# Substitutions in an antibody Fv against a bacterial DUF4031 protein

The surface covered by this antibody Fv lay across strands, loops and a helix of a bacterial DUF4031 domain-containing protein. The structures and binding effects described here are a model's predictions, presumably reasonable but never measured.

Target sequence: MAVYVDKPIWEQGGRLWCHLTADTAEELHAFATKLGLRRSRFQSKSARPWVDHYDIAEPKRGQAVALGAVEITLAQAGAQIARKREAARRGSGG

Starting Fv: VH: QVQLVQSGAEVRKPGASVKVSCKASGDSFTGYIYSWVRQAPGQGLEWMGSIFAAFDMTAYAQKFQGRVTITADESTSTAYMELSSLRSEDTAIYYCARGDVDILFLESWGKGTLVTVSS VL: DIQMTQSPSTLSASIGDRVTITCRASEGIHSALAWYQQKPGKAPKLLIYKYSTSLSGAPSRFSGSGSGTDFTLTISSLQPDDFATYYCQQGKNNPMTFGGGTKLEIK

Here is the predicted structure of the unmutated complex.
């Protein structure tokens, strides 16, 4: 059970953005609440729940790490998404 | 080991559009950033834009803003780059590439797609 | 945007020579620099990332050094296969940017 932040490389509005993700939706929203993120900042694609996330930048990213979010690489983010997609497929094809 | 397989050479007239594809084969597509880099004859490398399809996030070089659209289709493991309002100076080889060990260091490259814009 | 200034634009050298190519970033990029080799008609090939880490399979005669804004690619003993164009690239953030290239030619 973990919450993750990836590399803050996406420039928008003068800030560098990254993604806050988690193993489950419950963990993600609970952690986002602890960060003071509004639920309206949640990003979701209805057919692809394995990509659910919040977009965050500093200082929220630093706060997330301080609260226990795991910093991950792109390869690790890809592995996380693949695990979630596989789990969703087993549940639906089951 | 991913292989990035690009669509074939294209010829277009000025003012037209072109859409180039880049299929990830032999490895996972998801969770990576795909970048488009072009090279005009005798010139250097020029980044056009990137997509992180998993999070619906794109970035474009300012030079191409408004003319380039980068998309991805996870179901076919394919990234696309579409360049509109073509000019003769858009004649170039268009590469797709991705980083495997870090998102901004381009370890894997397609072979390139020659796009020729001529009257 | 972080601009990458690469020099020289053309370098003439002989087999066995030690050559250096430099790259300067317009602002600090820490260690986020890569070097690519490109031969005519081929895609670029990543040699070095994080300024000094060699990609698996890169010849040991290639080394990278530097930090912050100033970076160097060194080829310790030039071989026939090394005559190519070399590009640096910053990987700190988007937009990623490339140096203008250094064409390494046989003297």

Numbering runs sequentially along each chain. At the start, heavy-chain CDR-H2 covered the target's Trp10, His19, Thr21 and His53 and reached its helical Leu74 and Ile81. CDR-H3 and CDR-L3 met around target Ile9. Each variant was compared with the template, the best design up to that point.

## Heavy-chain Tyr32Phe + Leu104Ala

This pair was computed to be unfavorable, and the variant could not be placed reliably on the target. Heavy-chain Tyr32 had made no lasting contact, while Leu104 in CDR-H3 had rested on target Ile9. Shortening the leucine may have cost hydrophobic contact, though the substitutions were not separated.

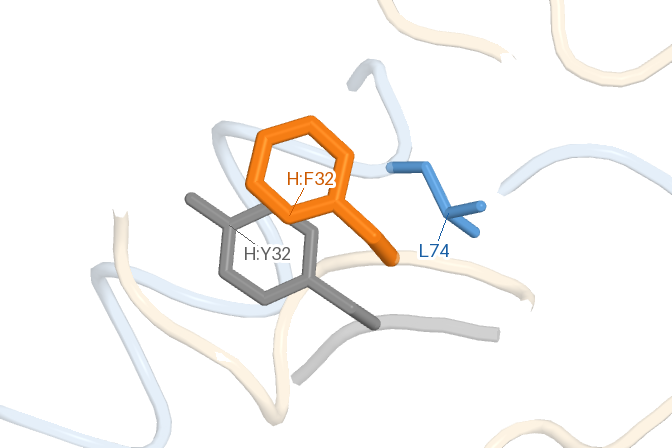
Heavy-chain Tyr32Phe near target Leu74, with the old side chain gray, the new one orange and the target blue. Each close-up shows one of several predicted models, with close polar atoms joined by dashes; the discussion ignores those that don't recur across predictions.

## Heavy-chain Thr30Trp + light-chain Gly91Glu

Predicted affinity fell, and the binding mode became uncertain. Heavy-chain Thr30 in CDR-H1 had touched target Ile81 and hydrogen-bonded to Arg85; light-chain Gly91 had no stable partner. Either the bulky indole or the added charge could have been responsible.

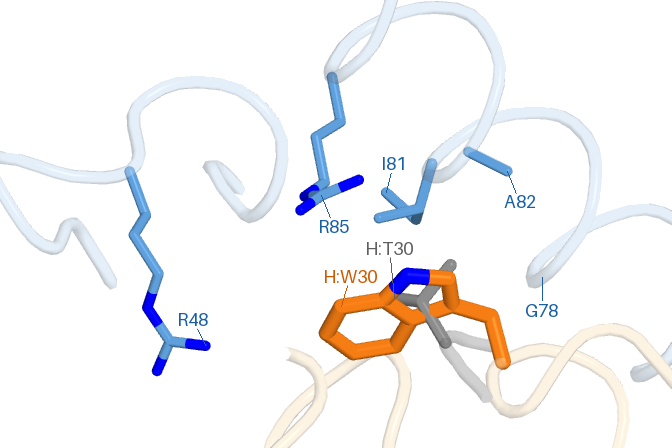
Heavy-chain Thr30Trp beside target Ile81, Ala82 and Arg85.

## Heavy-chain Phe55Thr + Asp56Gln

Computed binding went down sharply, leaving no dependable pose. In CDR-H2, Phe55 had nestled among target His19, Thr21, His53 and Ile81, and Asp56 had formed a salt bridge with target Lys45. The variant gave up both the ring and the charge.

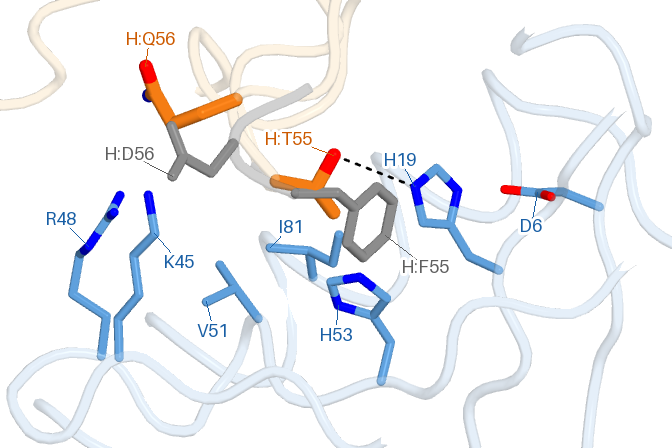
Heavy-chain Phe55Thr + Asp56Gln with target His19, Lys45, His53 and Ile81.

## Heavy-chain Phe52Val + light-chain Asn93Met

This variant was expected to be a much weaker binder, and its placement was unresolved. Heavy-chain Phe52 had spanned target Trp10, His19 and Leu74, probably too wide a reach for valine. Light-chain Asn93 had touched target Leu16, and its replacement may also have mattered.

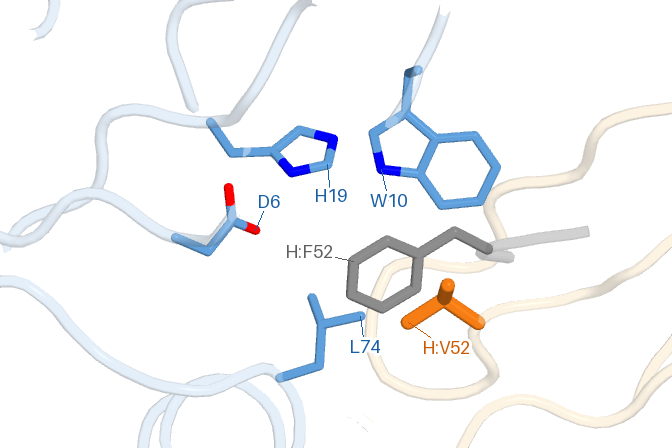
Heavy-chain Phe52Val facing target Trp10, His19 and Leu74.

## Heavy-chain Phe55Tyr

Adding a single hydroxyl was expected to hurt. With no trustworthy pose, the cause remained an inference: the hollow lined by target His19, Thr21, His53 and Ile81 may have lacked room or a hydrogen-bond partner for it.

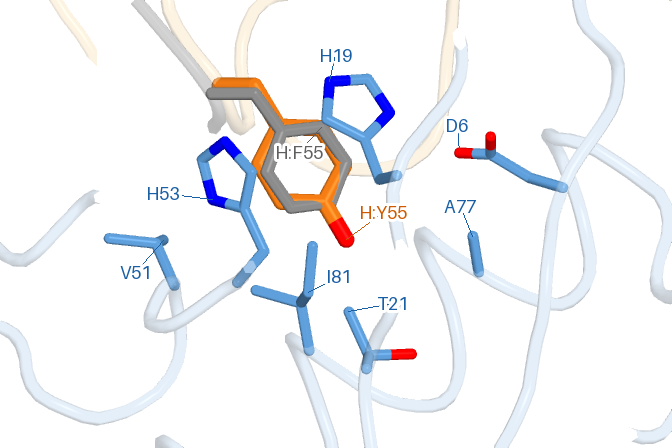
Heavy-chain Phe55Tyr among target His19, Thr21, His53 and Ile81.

## Heavy-chain Met57Glu

Predicted affinity rose, and this variant became the template. In CDR-H2, methionine had lain against target Trp10 and His19. Glutamate kept the His19 contact and hydrogen-bonded to both His19 and His53. Pairing a carboxylate with these histidines apparently outweighed the nearby negative charge of target Asp55.

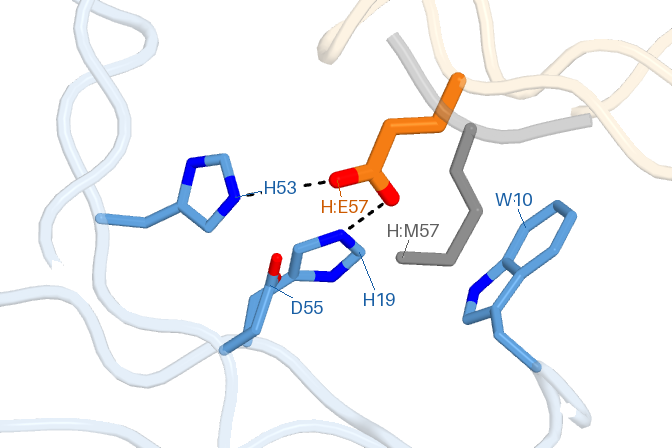
Heavy-chain Met57Glu with target Trp10, His19, His53 and Asp55.

## Heavy-chain Ala54Ile

The larger side chain was computed to be unfavorable. It met target Ile81 just as alanine had, while light-chain Asn93 lost a contact with target Ile9. The extra bulk may have shifted the Fv without gaining a partner.

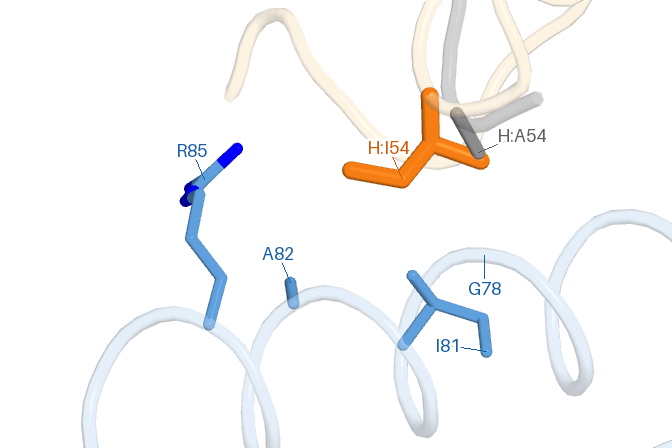
Heavy-chain Ala54Ile beside target Gly78 and Ile81.

## Heavy-chain Ile33Asp + Asp102Thr

Predicted affinity fell steeply, and no convincing complex emerged. In the template, Ile33 of CDR-H1 had leaned on target Trp10, and Asp102 of CDR-H3 on target Thr73. A carboxylate probably suited the indole poorly, but losing the CDR-H3 charge could also have contributed.

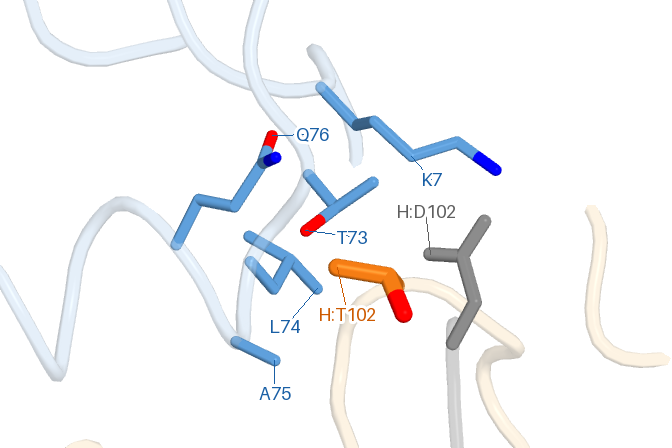
Heavy-chain Asp102Thr, laid onto the earlier design's pose, near target Lys7, Thr73 and Leu74.

## Heavy-chain Ile33Asn + Phe55Leu

These substitutions were expected to hurt badly, and the Fv's position was left in doubt. A polar amide replaced the hydrophobic partner of target Trp10, while a branched chain replaced the flat ring beside target His19 and His53. Either could have loosened the packing.

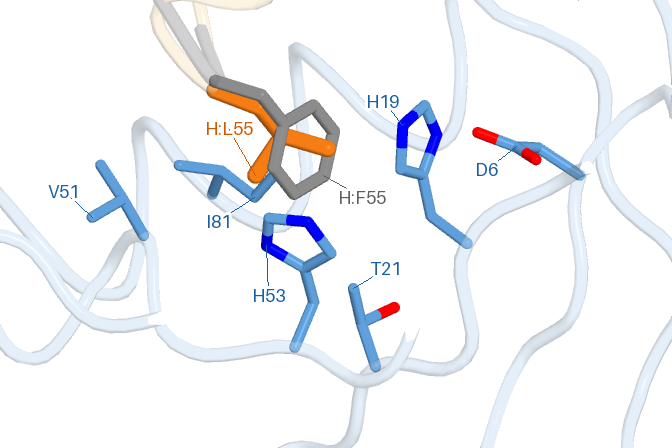
Heavy-chain Phe55Leu among target His19, Thr21, His53 and Ile81.

## Heavy-chain Glu57Leu + light-chain Asn93Phe

Computed binding dropped a long way, with no reliable pose to inspect. Leucine could not make heavy-chain Glu57's hydrogen bonds to target His19 and His53. Light-chain Asn93 had touched target Ile9 and Leu16, where the new ring's effect was unknown.

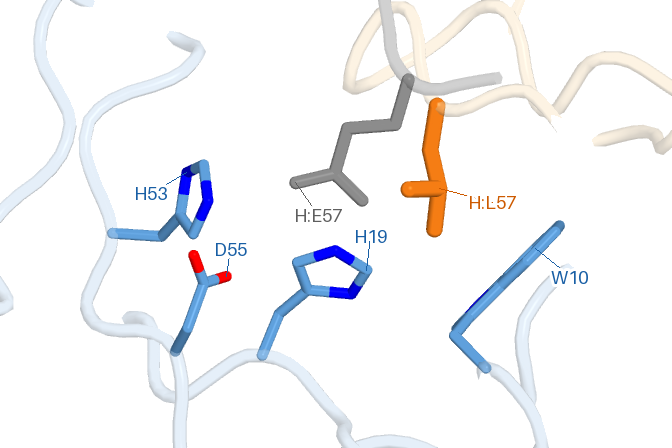
Heavy-chain Glu57Leu opposite target His19, His53 and Asp55.

## Heavy-chain Thr30Leu + light-chain Asn93His

This variant was expected to be a stronger binder and became the template. Heavy-chain Leu30 traded the hydrogen bond to target Arg85 for packing against Gly78 and Ala82, a helix face whose small residues plausibly left room for it. Light-chain His93 kept target Leu16 but not Ile9, and heavy-chain Ile33 gained target Leu74. Neither substitution could be credited alone.

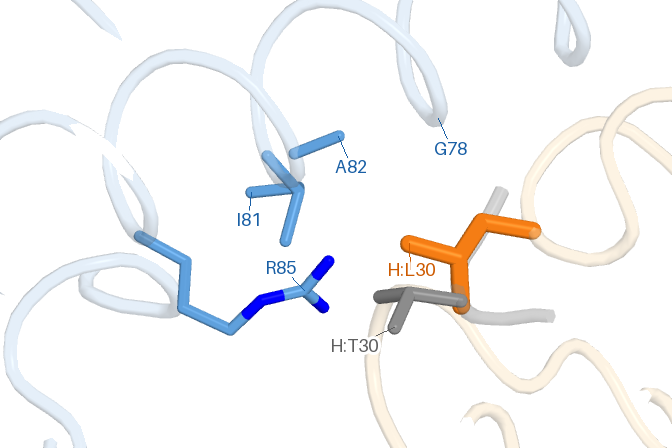
Heavy-chain Thr30Leu against target Gly78, Ala82 and Arg85.

## Heavy-chain Gly31Tyr

Computed binding went down. The CDR-H1 glycine had made a backbone hydrogen bond with target Ala75. Tyrosine instead lay on target Gly78 and Ala79, and heavy-chain Leu30 lost Gly78, suggesting that the ring disturbed the loop's close approach to the helix.

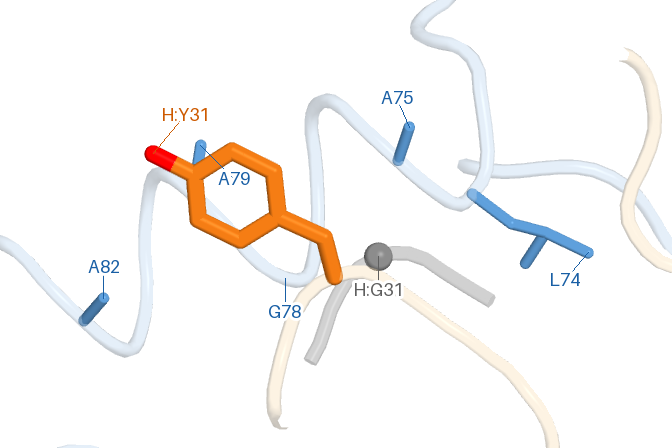
Heavy-chain Gly31Tyr near target Ala75, Gly78 and Ala79.

## Heavy-chain Ala54Ile + Phe55Ile

The two isoleucines were computed to be strongly unfavorable. Heavy-chain Ile54 covered target Gly78, Ile81 and Ala82, while heavy-chain Leu30 lost Gly78 and Ala82, as if crowded out. Heavy-chain Ile55 reached target His19 and Val51 but missed the ring's former partners Thr21, His53 and Ile81.

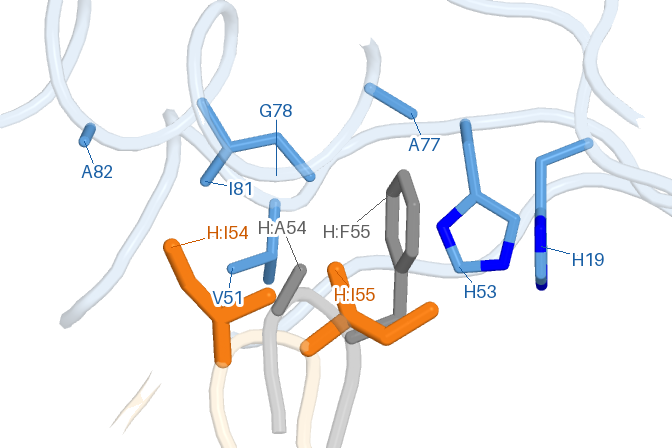
Heavy-chain Ala54Ile + Phe55Ile with target His19, Val51, Gly78, Ile81 and Ala82.

## Heavy-chain Phe52Tyr + Val101Pro

Predicted affinity fell. Heavy-chain Tyr52 kept phenylalanine's partners and hydrogen-bonded to the backbone of target Leu74. Pro101 in CDR-H3 settled on target Leu74 and Ala75, where valine had made no lasting contact, and heavy-chain Asp102 gained hydrogen bonds. Heavy-chain Leu30 and Ile33 lost target Gly78 and Leu74, respectively, but the contacts did not clearly explain the decline.

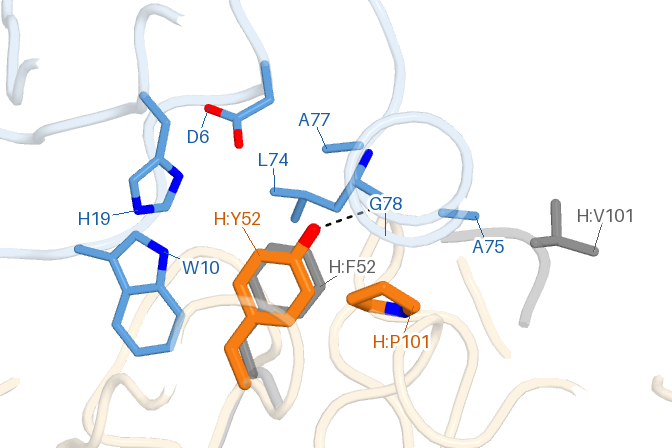
Heavy-chain Phe52Tyr + Val101Pro around target Trp10, His19, Leu74 and Ala75.

## Heavy-chain Ala53Asp

This CDR-H2 substitution was expected to hurt. Alanine had no regular partner, and aspartate only grazed target Arg48, forming no salt bridge. Heavy-chain Leu30, Ile33 and Phe52 each lost some packing, perhaps because the loop adjusted around an unpaired charge.

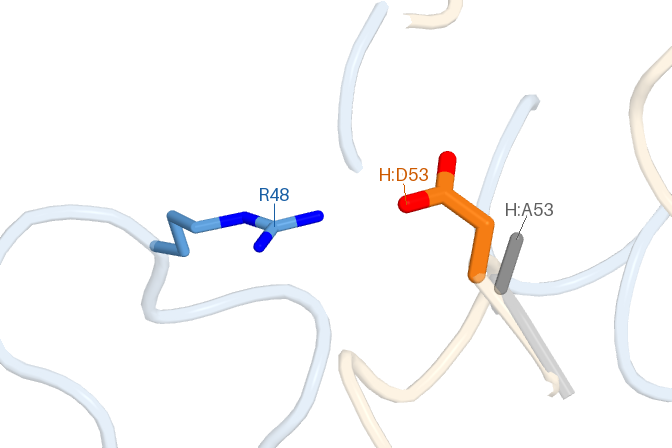
Heavy-chain Ala53Asp near target Arg48.

## Heavy-chain Phe55Ala

Removing the ring sent computed binding far down. Alanine merely brushed target Val51 and Ile81, leaving His19, Thr21 and His53 without their aromatic partner, and heavy-chain Phe52 also lost target His19. This single substitution pointed to the ring as an anchor.

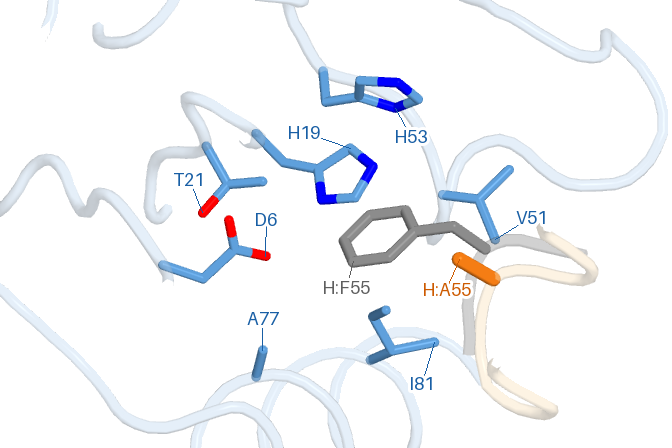
Heavy-chain Phe55Ala among target His19, Thr21, Val51, His53 and Ile81.

## Heavy-chain Ala54Asn + Leu104Ile

A weaker binder was expected from this pair. Heavy-chain Asn54 touched target Ile81 and hydrogen-bonded to the Leu74 backbone, where alanine had made only glancing contacts. However, heavy-chain Ile104 lost leucine's hold on target Ile9, and the salt bridge between heavy-chain Asp56 and target Lys45 disappeared. The losses apparently outweighed the gains.

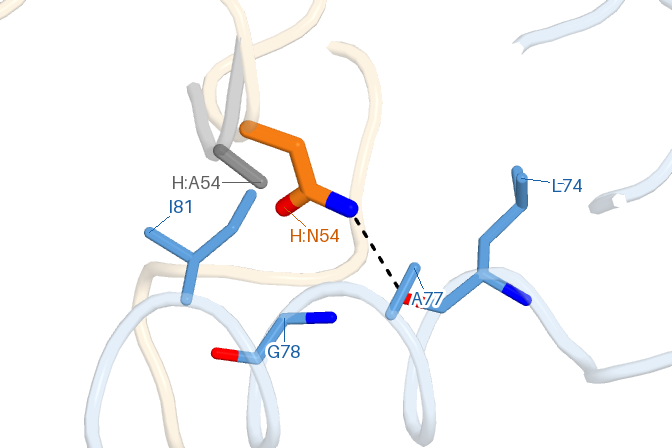
Heavy-chain Ala54Asn beside target Leu74, Gly78 and Ile81.

## Heavy-chain Val101Pro + light-chain Asn94Phe

Predicted affinity rose, and both substitutions were kept. Heavy-chain Pro101 again sat on target Leu74 and Ala75. Light-chain Phe94 exchanged a backbone hydrogen bond with target Ile9 for packing against Ile9 and Trp10, natural partners for an aromatic ring. Heavy-chain framework Glu74 gained a hydrogen bond to target Trp50. The proline's earlier pairing had fared worse, so its effect may have depended on context; neither substitution was tested alone.

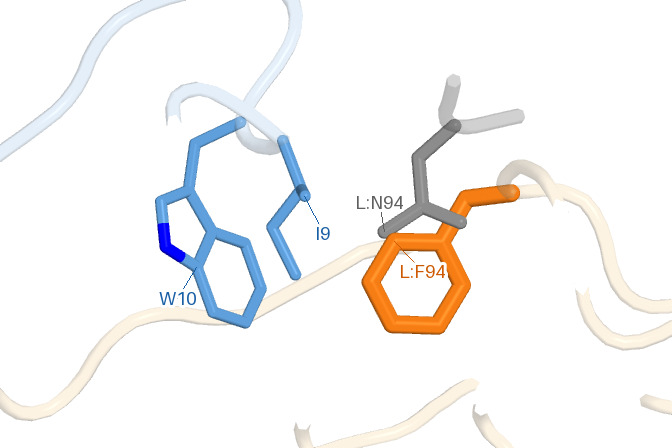
Light-chain Asn94Phe against target Ile9 and Trp10.

## What the predictions favored

The best design combined heavy-chain Thr30Leu + Met57Glu + Val101Pro with light-chain Asn93His + Asn94Phe. It was expected to be a much stronger binder than the starting Fv, although its modelled interface was only moderately certain.

Final Fv: VH: QVQLVQSGAEVRKPGASVKVSCKASGDSFLGYIYSWVRQAPGQGLEWMGSIFAAFDETAYAQKFQGRVTITADESTSTAYMELSSLRSEDTAIYYCARGDPDILFLESWGKGTLVTVSS VL: DIQMTQSPSTLSASIGDRVTITCRASEGIHSALAWYQQKPGKAPKLLIYKYSTSLSGAPSRFSGSGSGTDFTLTISSLQPDDFATYYCQQGKHFPMTFGGGTKLEIK

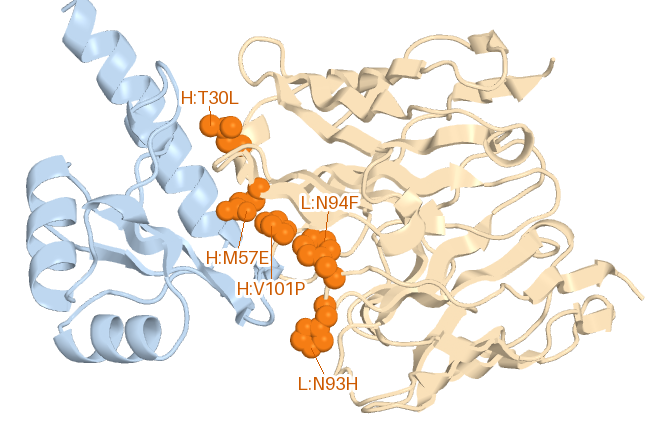
The final complex, with the target pale blue, the binder pale orange and side chains that differ from the start as orange spheres.

The predictions favored phenylalanine at heavy-chain 55, against target His19, Thr21, His53 and Ile81, and glutamate at heavy-chain 57, hydrogen-bonded to target His19. Both positions had support from single substitutions. Evidence from pairs suggested hydrophobic cover for target Ile9 and Trp10, from heavy-chain Ile33 and Phe52 and light-chain Phe94, and for the target helix, from heavy-chain Leu30 and Pro101. In the final model, heavy-chain Asp56, Glu74 and Asp102 also paired with target Arg48, Arg85 and Lys7.

The predictions argued against replacing heavy-chain Phe55, even with tyrosine, enlarging heavy-chain Gly31 or Ala54, or placing aspartate at heavy-chain 53. Variants that made heavy-chain 33 polar or altered heavy-chain Leu104 also fared worse, though always alongside another substitution. Overall, the models favored a closely fitted hydrophobic center with acidic side chains placed where the target offered a direct partner.